# Mutations in a nanobody directed at a plasmid stabilization system protein

The target is a plasmid stabilization system protein from Planctomycetota.

Target sequence: MWQLSYRPEVEDDLFDAVAWYDDKRLGLGDEFLLEFMAGIQRIRDNPLLFAVATNGLRPCRLKRFSFLIHFDVDGNDILVVALMGGGRDDSGFVHRNG

Starting nanobody, numbered sequentially along the chain: EVQLVESGGGVVQPGRSLRLSCAASGFEIALRNLHWVRQAPGKGLEWIGNINPIGVANYNPSLKSLVTISRDDSTNTLYLQMNSLRAEDTAIYYCARGPHYSLRGAPPFENDSWGKGTLVTVSS

Folding the sequences together gives this model.
Amino acid sequence: MWQLSYRPEVEDDLFDAVAWYDDKRLGLGDEFLLEFMAGIQRIRDNPLLFAVATNGLRPCRLKRFSFLIHFDVDGNDILVVALMGGGRDDSGFVHRNG
Amino acid sequence: EVQLVESGGGVVQPGRSLRLSCAASGFEIALRNLHWVRQAPGKGLEWIGNINPIGVANYNPSLKSLVTISRDDSTNTLYLQMNSLRAEDTAIYYCARGPHYSLRGAPPFENDSWGKGTLVTVSS
């Protein structure tokens, strides 16, 4: 059984993106949030299907948005480390994992 | 139409536990900050706590050892677990939805939708 938790910075990552999309089109932030929740569910279902990237984290791409959920697996624990736009480098979040 | 309907209230003996439910319709509960608030007889509103879209709950410090907020997204239902109930926990308990602009942590009483409340009476 997988135990999923979030780094505290992920709240800001998520709600910043939601606000950004709402500014682009009313209701788009809700669509983004639902896609994020769907991504989290794919991670919960089988986190090991996601390959480990060179930064040591596993990326899960959102289907409708150019964002990646970056997470780590240690034993039965899933730690969501960051949610970032696909073109962003990882220097701002790899330290969150430990 | 957005609706919030609380249930599970009633008369309960001191020291017992009680779980309240809030059935939501007209929106997905995972998309908003959701709150539990209570009002004891003759008193003002007291914020109990909230839960945000990613499932992080925050609590009134005076109550945090006695309550747990959770939700079930598949049934669109918010829960309040209360333990070790005391006579001073007698109140009408409301669930409420925070406004769209306050996902990070809504001010406790700036909610845009409220349930009608469910009465909990803690009595011997």

Nothing here is measured; structures and outcomes alike are computed predictions.

## Isoleucine 54 to threonine and arginine 104 to phenylalanine

Consider mutating the binder's isoleucine 54 to threonine and arginine 104 to phenylalanine. Predicted affinity falls below that of the starting design, which remains the current lead. In that design, Ile54 in CDR2 rests against target Tyr6 and Glu11, while Arg104 in CDR3 forms salt bridges with target Asp12 and Asp16 and lies against Phe15. The variant cannot be placed reliably; lost charge and lost hydrophobic surface are both plausible causes.

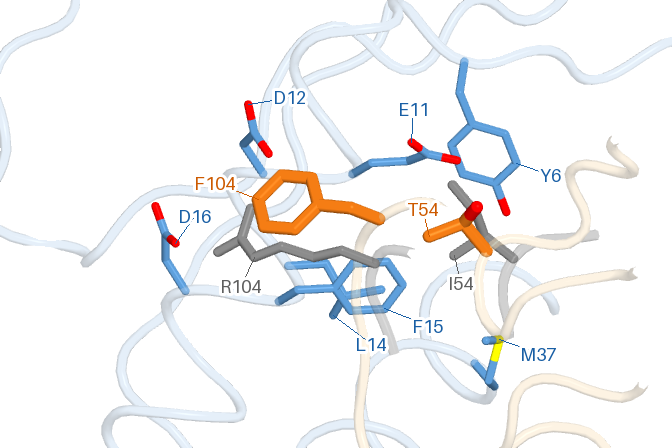
Thr54 and Phe104 overlaid on the earlier pose near target Tyr6, Glu11, Asp12 and Asp16, with old side chains gray, new ones orange and target residues blue. Only one of the repeated predictions is pictured each time, with dashes for its possible hydrogen bonds; the text counts only contacts that most of the models share.

## Tyrosine 101 to arginine

Following mutation of tyrosine 101 to arginine, predicted binding is essentially unaltered, and the change is not kept. Tyr101 in CDR3 has no consistent partner, and the arginine only grazes target Leu26, so little appears to be gained or lost.

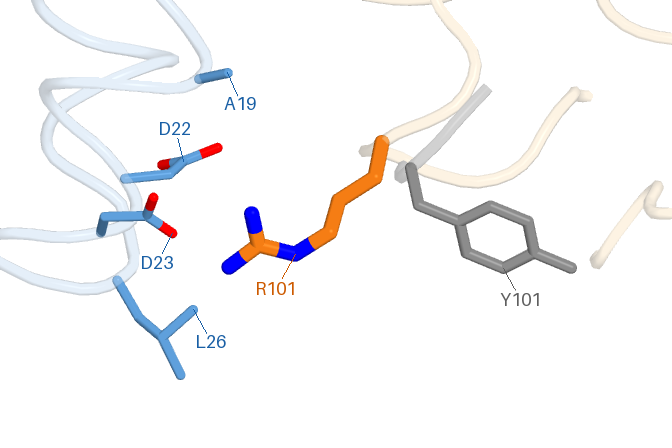
Tyrosine 101 to arginine, with target Ala19, Asp22, Asp23 and Leu26.

## Histidine 100 to tyrosine

Binding after mutation of histidine 100 to tyrosine is predicted to be reduced. His100 in CDR3 hydrogen-bonds to target Asp22 and Asp30. The larger tyrosine ring may fit poorly here, although the variant yields no dependable structure to show this.

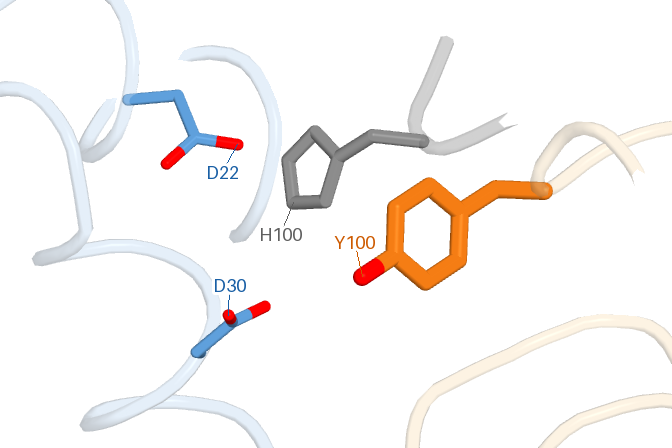
Histidine 100 to tyrosine, overlaid on the earlier pose beside target Asp22 and Asp30.

## Valine 56 to histidine and leucine 103 to glutamate

Once valine 56 is changed to histidine and leucine 103 to glutamate, the nanobody is expected to bind more weakly. Val56 in CDR2 only brushes target Glu11, whereas Leu103 in CDR3 covers target Phe15 and Val18. A carboxylate probably suits that hydrophobic patch poorly, but the variant's placement is uncertain and the histidine may also contribute.

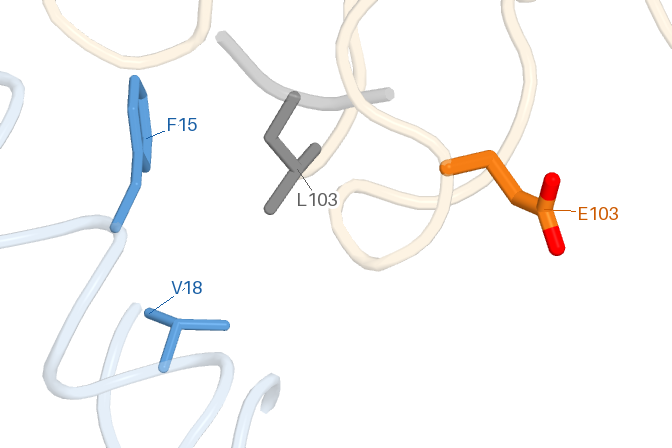
Leucine 103 to glutamate, overlaid on the earlier pose beside target Phe15 and Val18.

## Asparagine 52 to arginine and arginine 104 to asparagine

Consider asparagine 52 to arginine together with arginine 104 to asparagine. Relative to the current lead, predicted affinity is greatly lowered. Asn52 in CDR2 hydrogen-bonds to target Glu11 and sits against Phe15, an arrangement a long arginine may be unable to copy. Neutral Asn104, meanwhile, cannot form salt bridges with target Asp12 and Asp16. No convincing complex emerges.

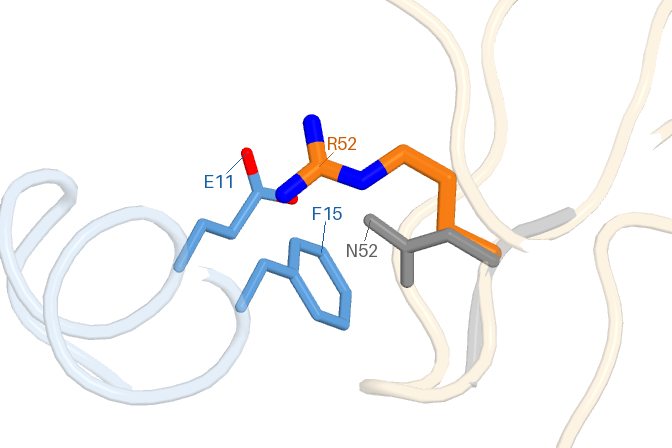
Asparagine 52 to arginine, overlaid on the earlier pose beside target Glu11 and Phe15.

## Isoleucine 54 to valine and arginine 104 to glutamine

Following mutation of isoleucine 54 to valine and arginine 104 to glutamine, modelled binding is sharply reduced. The new contacts cannot be assigned, but valine offers less surface to target Tyr6 and Glu11, and glutamine offers no charge to the aspartates. All three variants lacking Arg104 fare worse, which suggests that it matters, though each carries a second mutation.

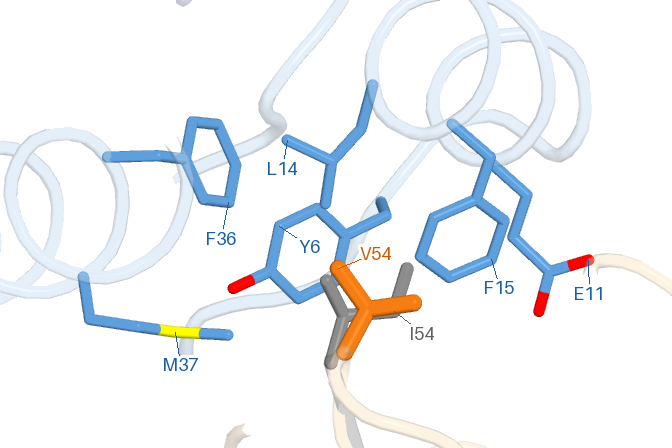
Isoleucine 54 to valine, overlaid on the earlier pose near target Tyr6, Glu11, Leu14 and Phe36.

## Alanine 30 to isoleucine and histidine 100 to valine

Binding after mutation of alanine 30 to isoleucine and histidine 100 to valine is predicted to improve, and this variant becomes the current lead. In CDR1, Ala30 scarcely reaches target Leu33 and Met37, whereas the larger Ile30 settles against Met37. Val100 trades the histidine's hydrogen bonds for nonpolar contact with target Val18, and binder Arg32 gains a salt bridge to target Asp30. That bridge may compensate for the lost bonds, but neither mutation can be credited alone.

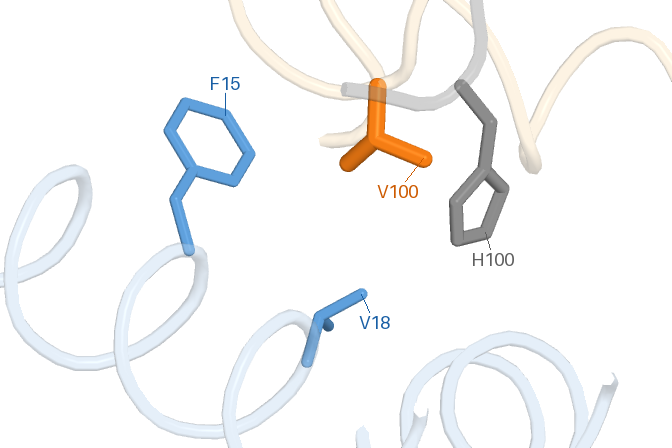
Histidine 100 to valine near target Phe15 and Val18, with the old binder overlaid on the new pose.

## Proline 53 to phenylalanine and tyrosine 101 to valine

Once proline 53 is changed to phenylalanine and tyrosine 101 to valine, the nanobody becomes a much weaker binder in the prediction. In the current lead, Pro53 in CDR2 nestles against target Phe15 and Leu33, and Tyr101 now also meets Phe15. The variant has no reliable placement. Replacing proline may reshape the loop, while valine may be too short to stand in for tyrosine.

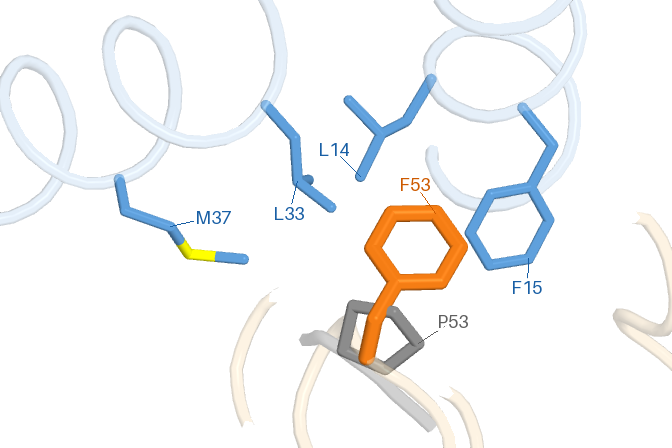
Proline 53 to phenylalanine, overlaid on the earlier pose near target Leu14, Phe15, Leu33 and Met37.

## Isoleucine 30 to lysine and isoleucine 54 to leucine

Consider isoleucine 30 to lysine with isoleucine 54 to leucine. Computed affinity is lowered. Leu54 keeps target Tyr6 and Glu11 and adds Val10, Leu14 and Phe36, but Lys30 gives up target Met37. Binder Leu31 and Arg32 also lose target Asp30, and Asn52 loses target Phe15. The disturbance around CDR1 plausibly outweighs the broader packing in CDR2.

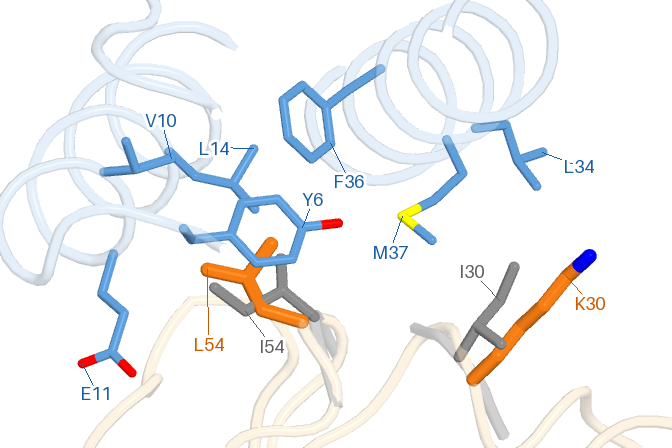
Isoleucine 30 to lysine and isoleucine 54 to leucine, with target Tyr6, Leu14, Phe36 and Met37.

## Asparagine 52 to glycine and valine 100 to leucine

Following mutation of asparagine 52 to glycine and valine 100 to leucine, predicted binding is greatly reduced. Glycine removes the side chain that engages target Glu11 and Phe15, and leucine may crowd the space beside target Val18. Without a trustworthy model of the complex, both explanations remain conjecture.

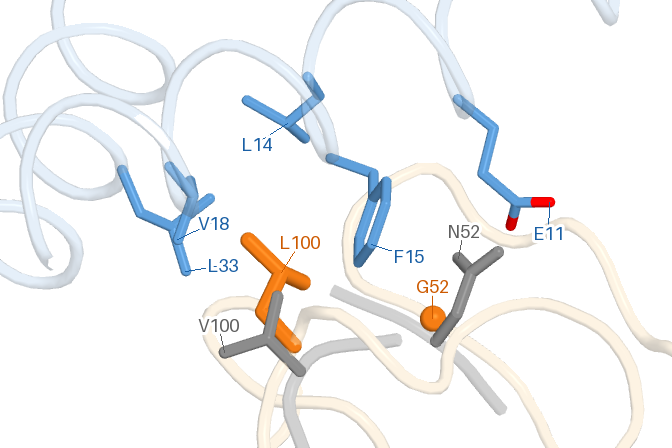
Asparagine 52 to glycine and valine 100 to leucine, with target Glu11, Phe15 and Val18.

## Isoleucine 54 to leucine and tyrosine 101 to arginine

Binding after mutation of isoleucine 54 to leucine and tyrosine 101 to arginine is computed to improve, and both mutations enter the current lead. Leu54 extends beyond target Tyr6 and Glu11 to the hydrophobic Leu14 and Phe36. Arg101 retains the tyrosine's contact with target Phe15 and adds salt bridges to Asp12 and Asp16. Each mutation has appeared before in a variant that brought no gain, so the accompanying residues seem to matter.

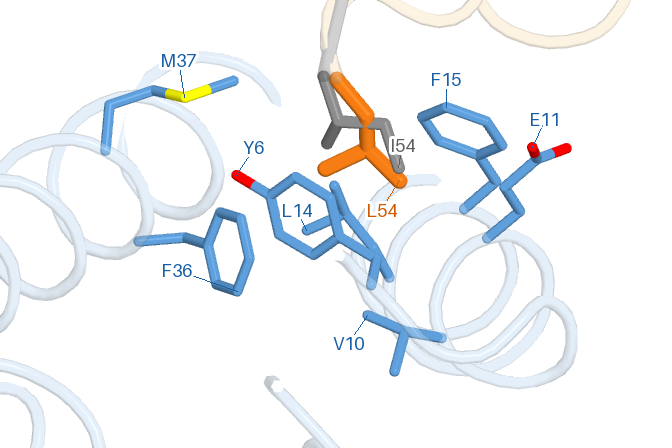
Isoleucine 54 to leucine, with target Tyr6, Glu11, Leu14 and Phe36.

## Leucine 31 to methionine

Once leucine 31 is changed to methionine, the nanobody is predicted to bind less tightly. Leu31 in CDR1 lies against target Asp30, Leu33 and Leu34; Met31 instead meets target Met37 and Gln41 as the binder shifts. Despite new contacts elsewhere, Arg32 loses its salt bridge, and Asn52 and Pro53 leave target Phe15. Branched leucine may hold the loops in register better than flexible methionine.

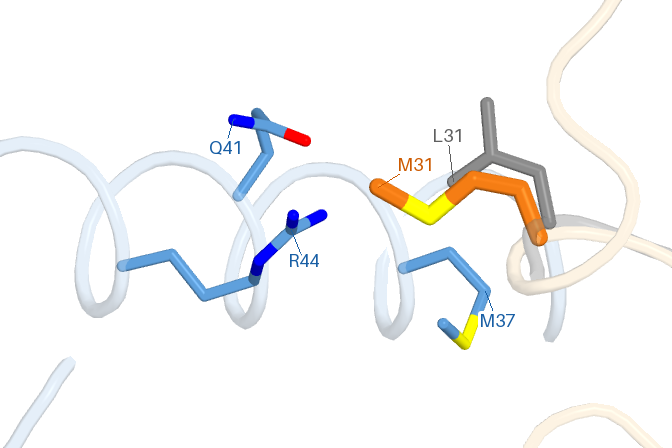
Leucine 31 to methionine near target Met37, Gln41 and Arg44, with the old binder overlaid on the new pose.

## Isoleucine 30 to leucine and valine 100 to isoleucine

Consider isoleucine 30 to leucine with valine 100 to isoleucine. Relative to the current lead, modelled affinity is lowered. Leu30 rests on target Met37, which Ile30 by now only skims, and Ile100 adds target Val18 to the valine's present contact with Phe15. Binder Arg104 gains a salt bridge to target Asp12, while Leu31 loses target Asp30. These contacts do not readily explain the decline.

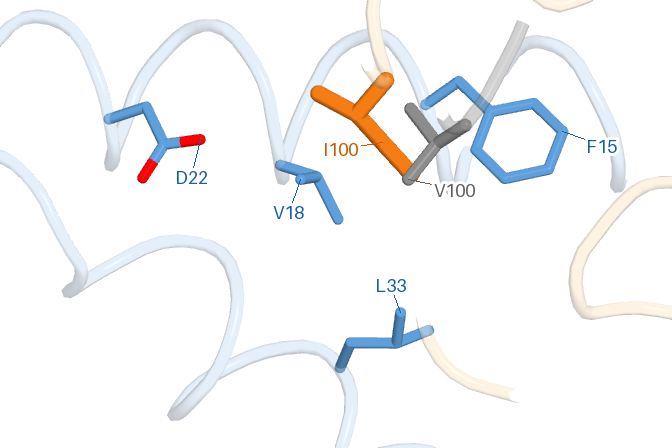
Valine 100 to isoleucine, with target Phe15, Val18, Asp22 and Leu33.

## Isoleucine 30 to phenylalanine and arginine 101 to isoleucine

Following mutation of isoleucine 30 to phenylalanine and arginine 101 to isoleucine, predicted binding falls steeply. The binder moves, bringing Phe30 against target Arg44 and Ile101 against target Asp30. The salt bridges of binder Arg101 and Arg32 disappear, and Leu31 leaves target Asp30 and Leu33. Added bulk, lost charge or both could drive the displacement.

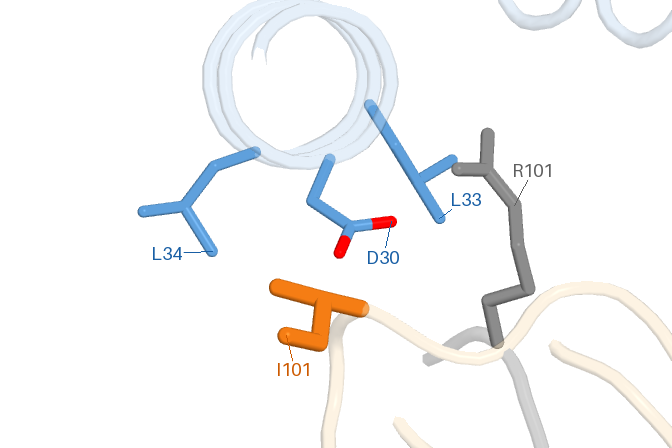
Arginine 101 to isoleucine near target Asp30, Leu33 and Leu34, with the old binder overlaid on the new pose.

## Arginine 32 to glutamate

Binding after mutation of arginine 32 to glutamate is expected to be reduced. The CDR1 salt bridge to target Asp30 is lost, and Glu32 finds no lasting partner. The binder shifts, with Leu31 exchanging target Asp30, Leu33 and Leu34 for Met37. Charge repulsion is a likely cause, and a new bridge from binder Glu28 to target Arg44 apparently fails to compensate.

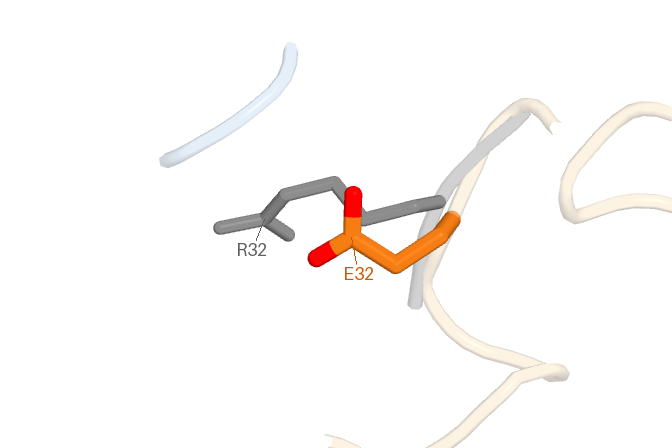
Arginine 32 to glutamate, with the old binder overlaid on the new pose and no target residue near enough to draw.

## Isoleucine 30 to phenylalanine and glycine 98 to isoleucine

Once isoleucine 30 is changed to phenylalanine and glycine 98 to isoleucine, the modelled nanobody becomes a far weaker binder. Phe30 presses on target Leu34 and Met37, which Ile30 only skims, while position 98 in CDR3 has no regular partner before or after. Arg101 loses target Phe15 and Asp16, though Leu103 gains target Phe15 and Arg104 bridges to target Asp12. This exchange hardly explains so large a loss; replacing glycine may strain the loop, or the aromatic ring may be too bulky.

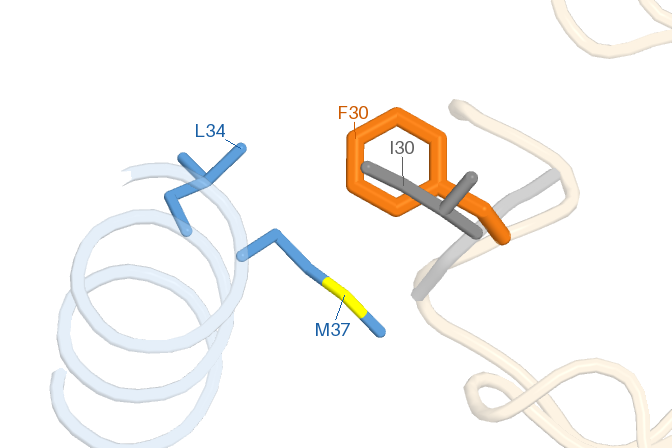
Isoleucine 30 to phenylalanine, with target Leu34 and Met37.

## Proline 107 to asparagine

Consider proline 107 to asparagine. Predicted affinity is raised, and the variant becomes the current lead. Neither residue at this CDR3 position holds a contact with the target, but the loop's contacts change. Val100 moves from target Phe15 to Asp22, Arg101 releases target Phe15 and Asp16, and binder Leu103 and Arg104 close onto Phe15. Removing proline's backbone constraint may let the loop settle more favorably.

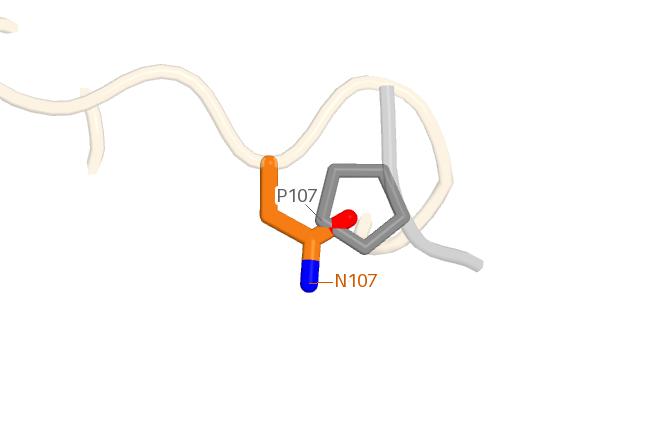
Proline 107 to asparagine, with the old binder overlaid on the new pose and no target residue near enough to draw.

## Asparagine 52 to tyrosine and alanine 57 to threonine

Following mutation of asparagine 52 to tyrosine and alanine 57 to threonine, computed binding is greatly reduced. Tyr52 touches target Glu11 but lacks the asparagine's hydrogen bond and its contact with Phe15, and Arg104 no longer rests against target Asp16. Position 57 in CDR2 engages the target in neither design, so position 52 is the likelier cause, although it is not tested alone.

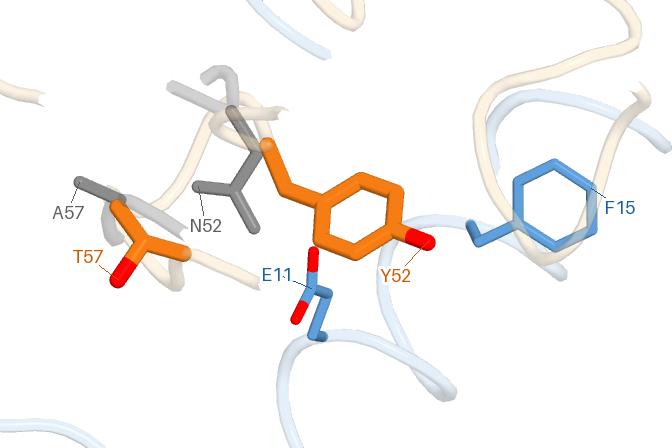
Asparagine 52 to tyrosine and alanine 57 to threonine, with target Glu11 and Phe15.

## The resulting design and what the target favors

The best design carries alanine 30 to isoleucine, isoleucine 54 to leucine, histidine 100 to valine, tyrosine 101 to arginine and proline 107 to asparagine. It is predicted to bind far better than the starting nanobody, and its interface is modelled with confidence.

Final sequence: EVQLVESGGGVVQPGRSLRLSCAASGFEIILRNLHWVRQAPGKGLEWIGNINPLGVANYNPSLKSLVTISRDDSTNTLYLQMNSLRAEDTAIYYCARGPVRSLRGANPFENDSWGKGTLVTVSS

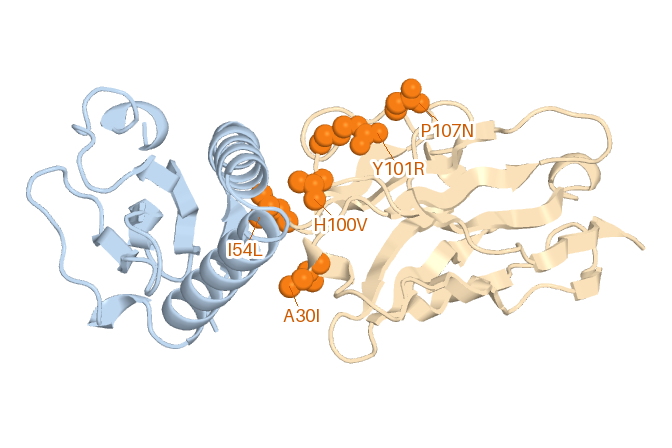
The final complex, with the target pale blue, the binder pale orange and the mutated side chains as orange spheres.

The predictions favor a binder that covers the target's hydrophobic helical surface with moderately sized nonpolar side chains. Binder Ile30 and Leu31 together cover target Leu33, Leu34 and Met37; Pro53 and Leu103 meet target Phe15; and Leu54 reaches target Leu14, Phe36 and the strand residue Tyr6. The target's acidic residues call for complementary partners: binder Arg32 for Asp30, Arg104 for Asp12 and Asp16, and a compact hydrogen-bond donor, Asn52, for Glu11. In CDR3, the favored combination also includes a small valine at 100 and asparagine at 107, while Arg101 is retained without being a principal contact in the final model.

The predictions argue most directly against methionine at binder position 31, negative charge at 32 and tyrosine at 100. With less certainty, because the mutations come in pairs, they also disfavor lysine or phenylalanine at 30, shorter side chains at 54, glutamate at 103, and replacement of Asn52, Pro53, Gly98 or Arg104.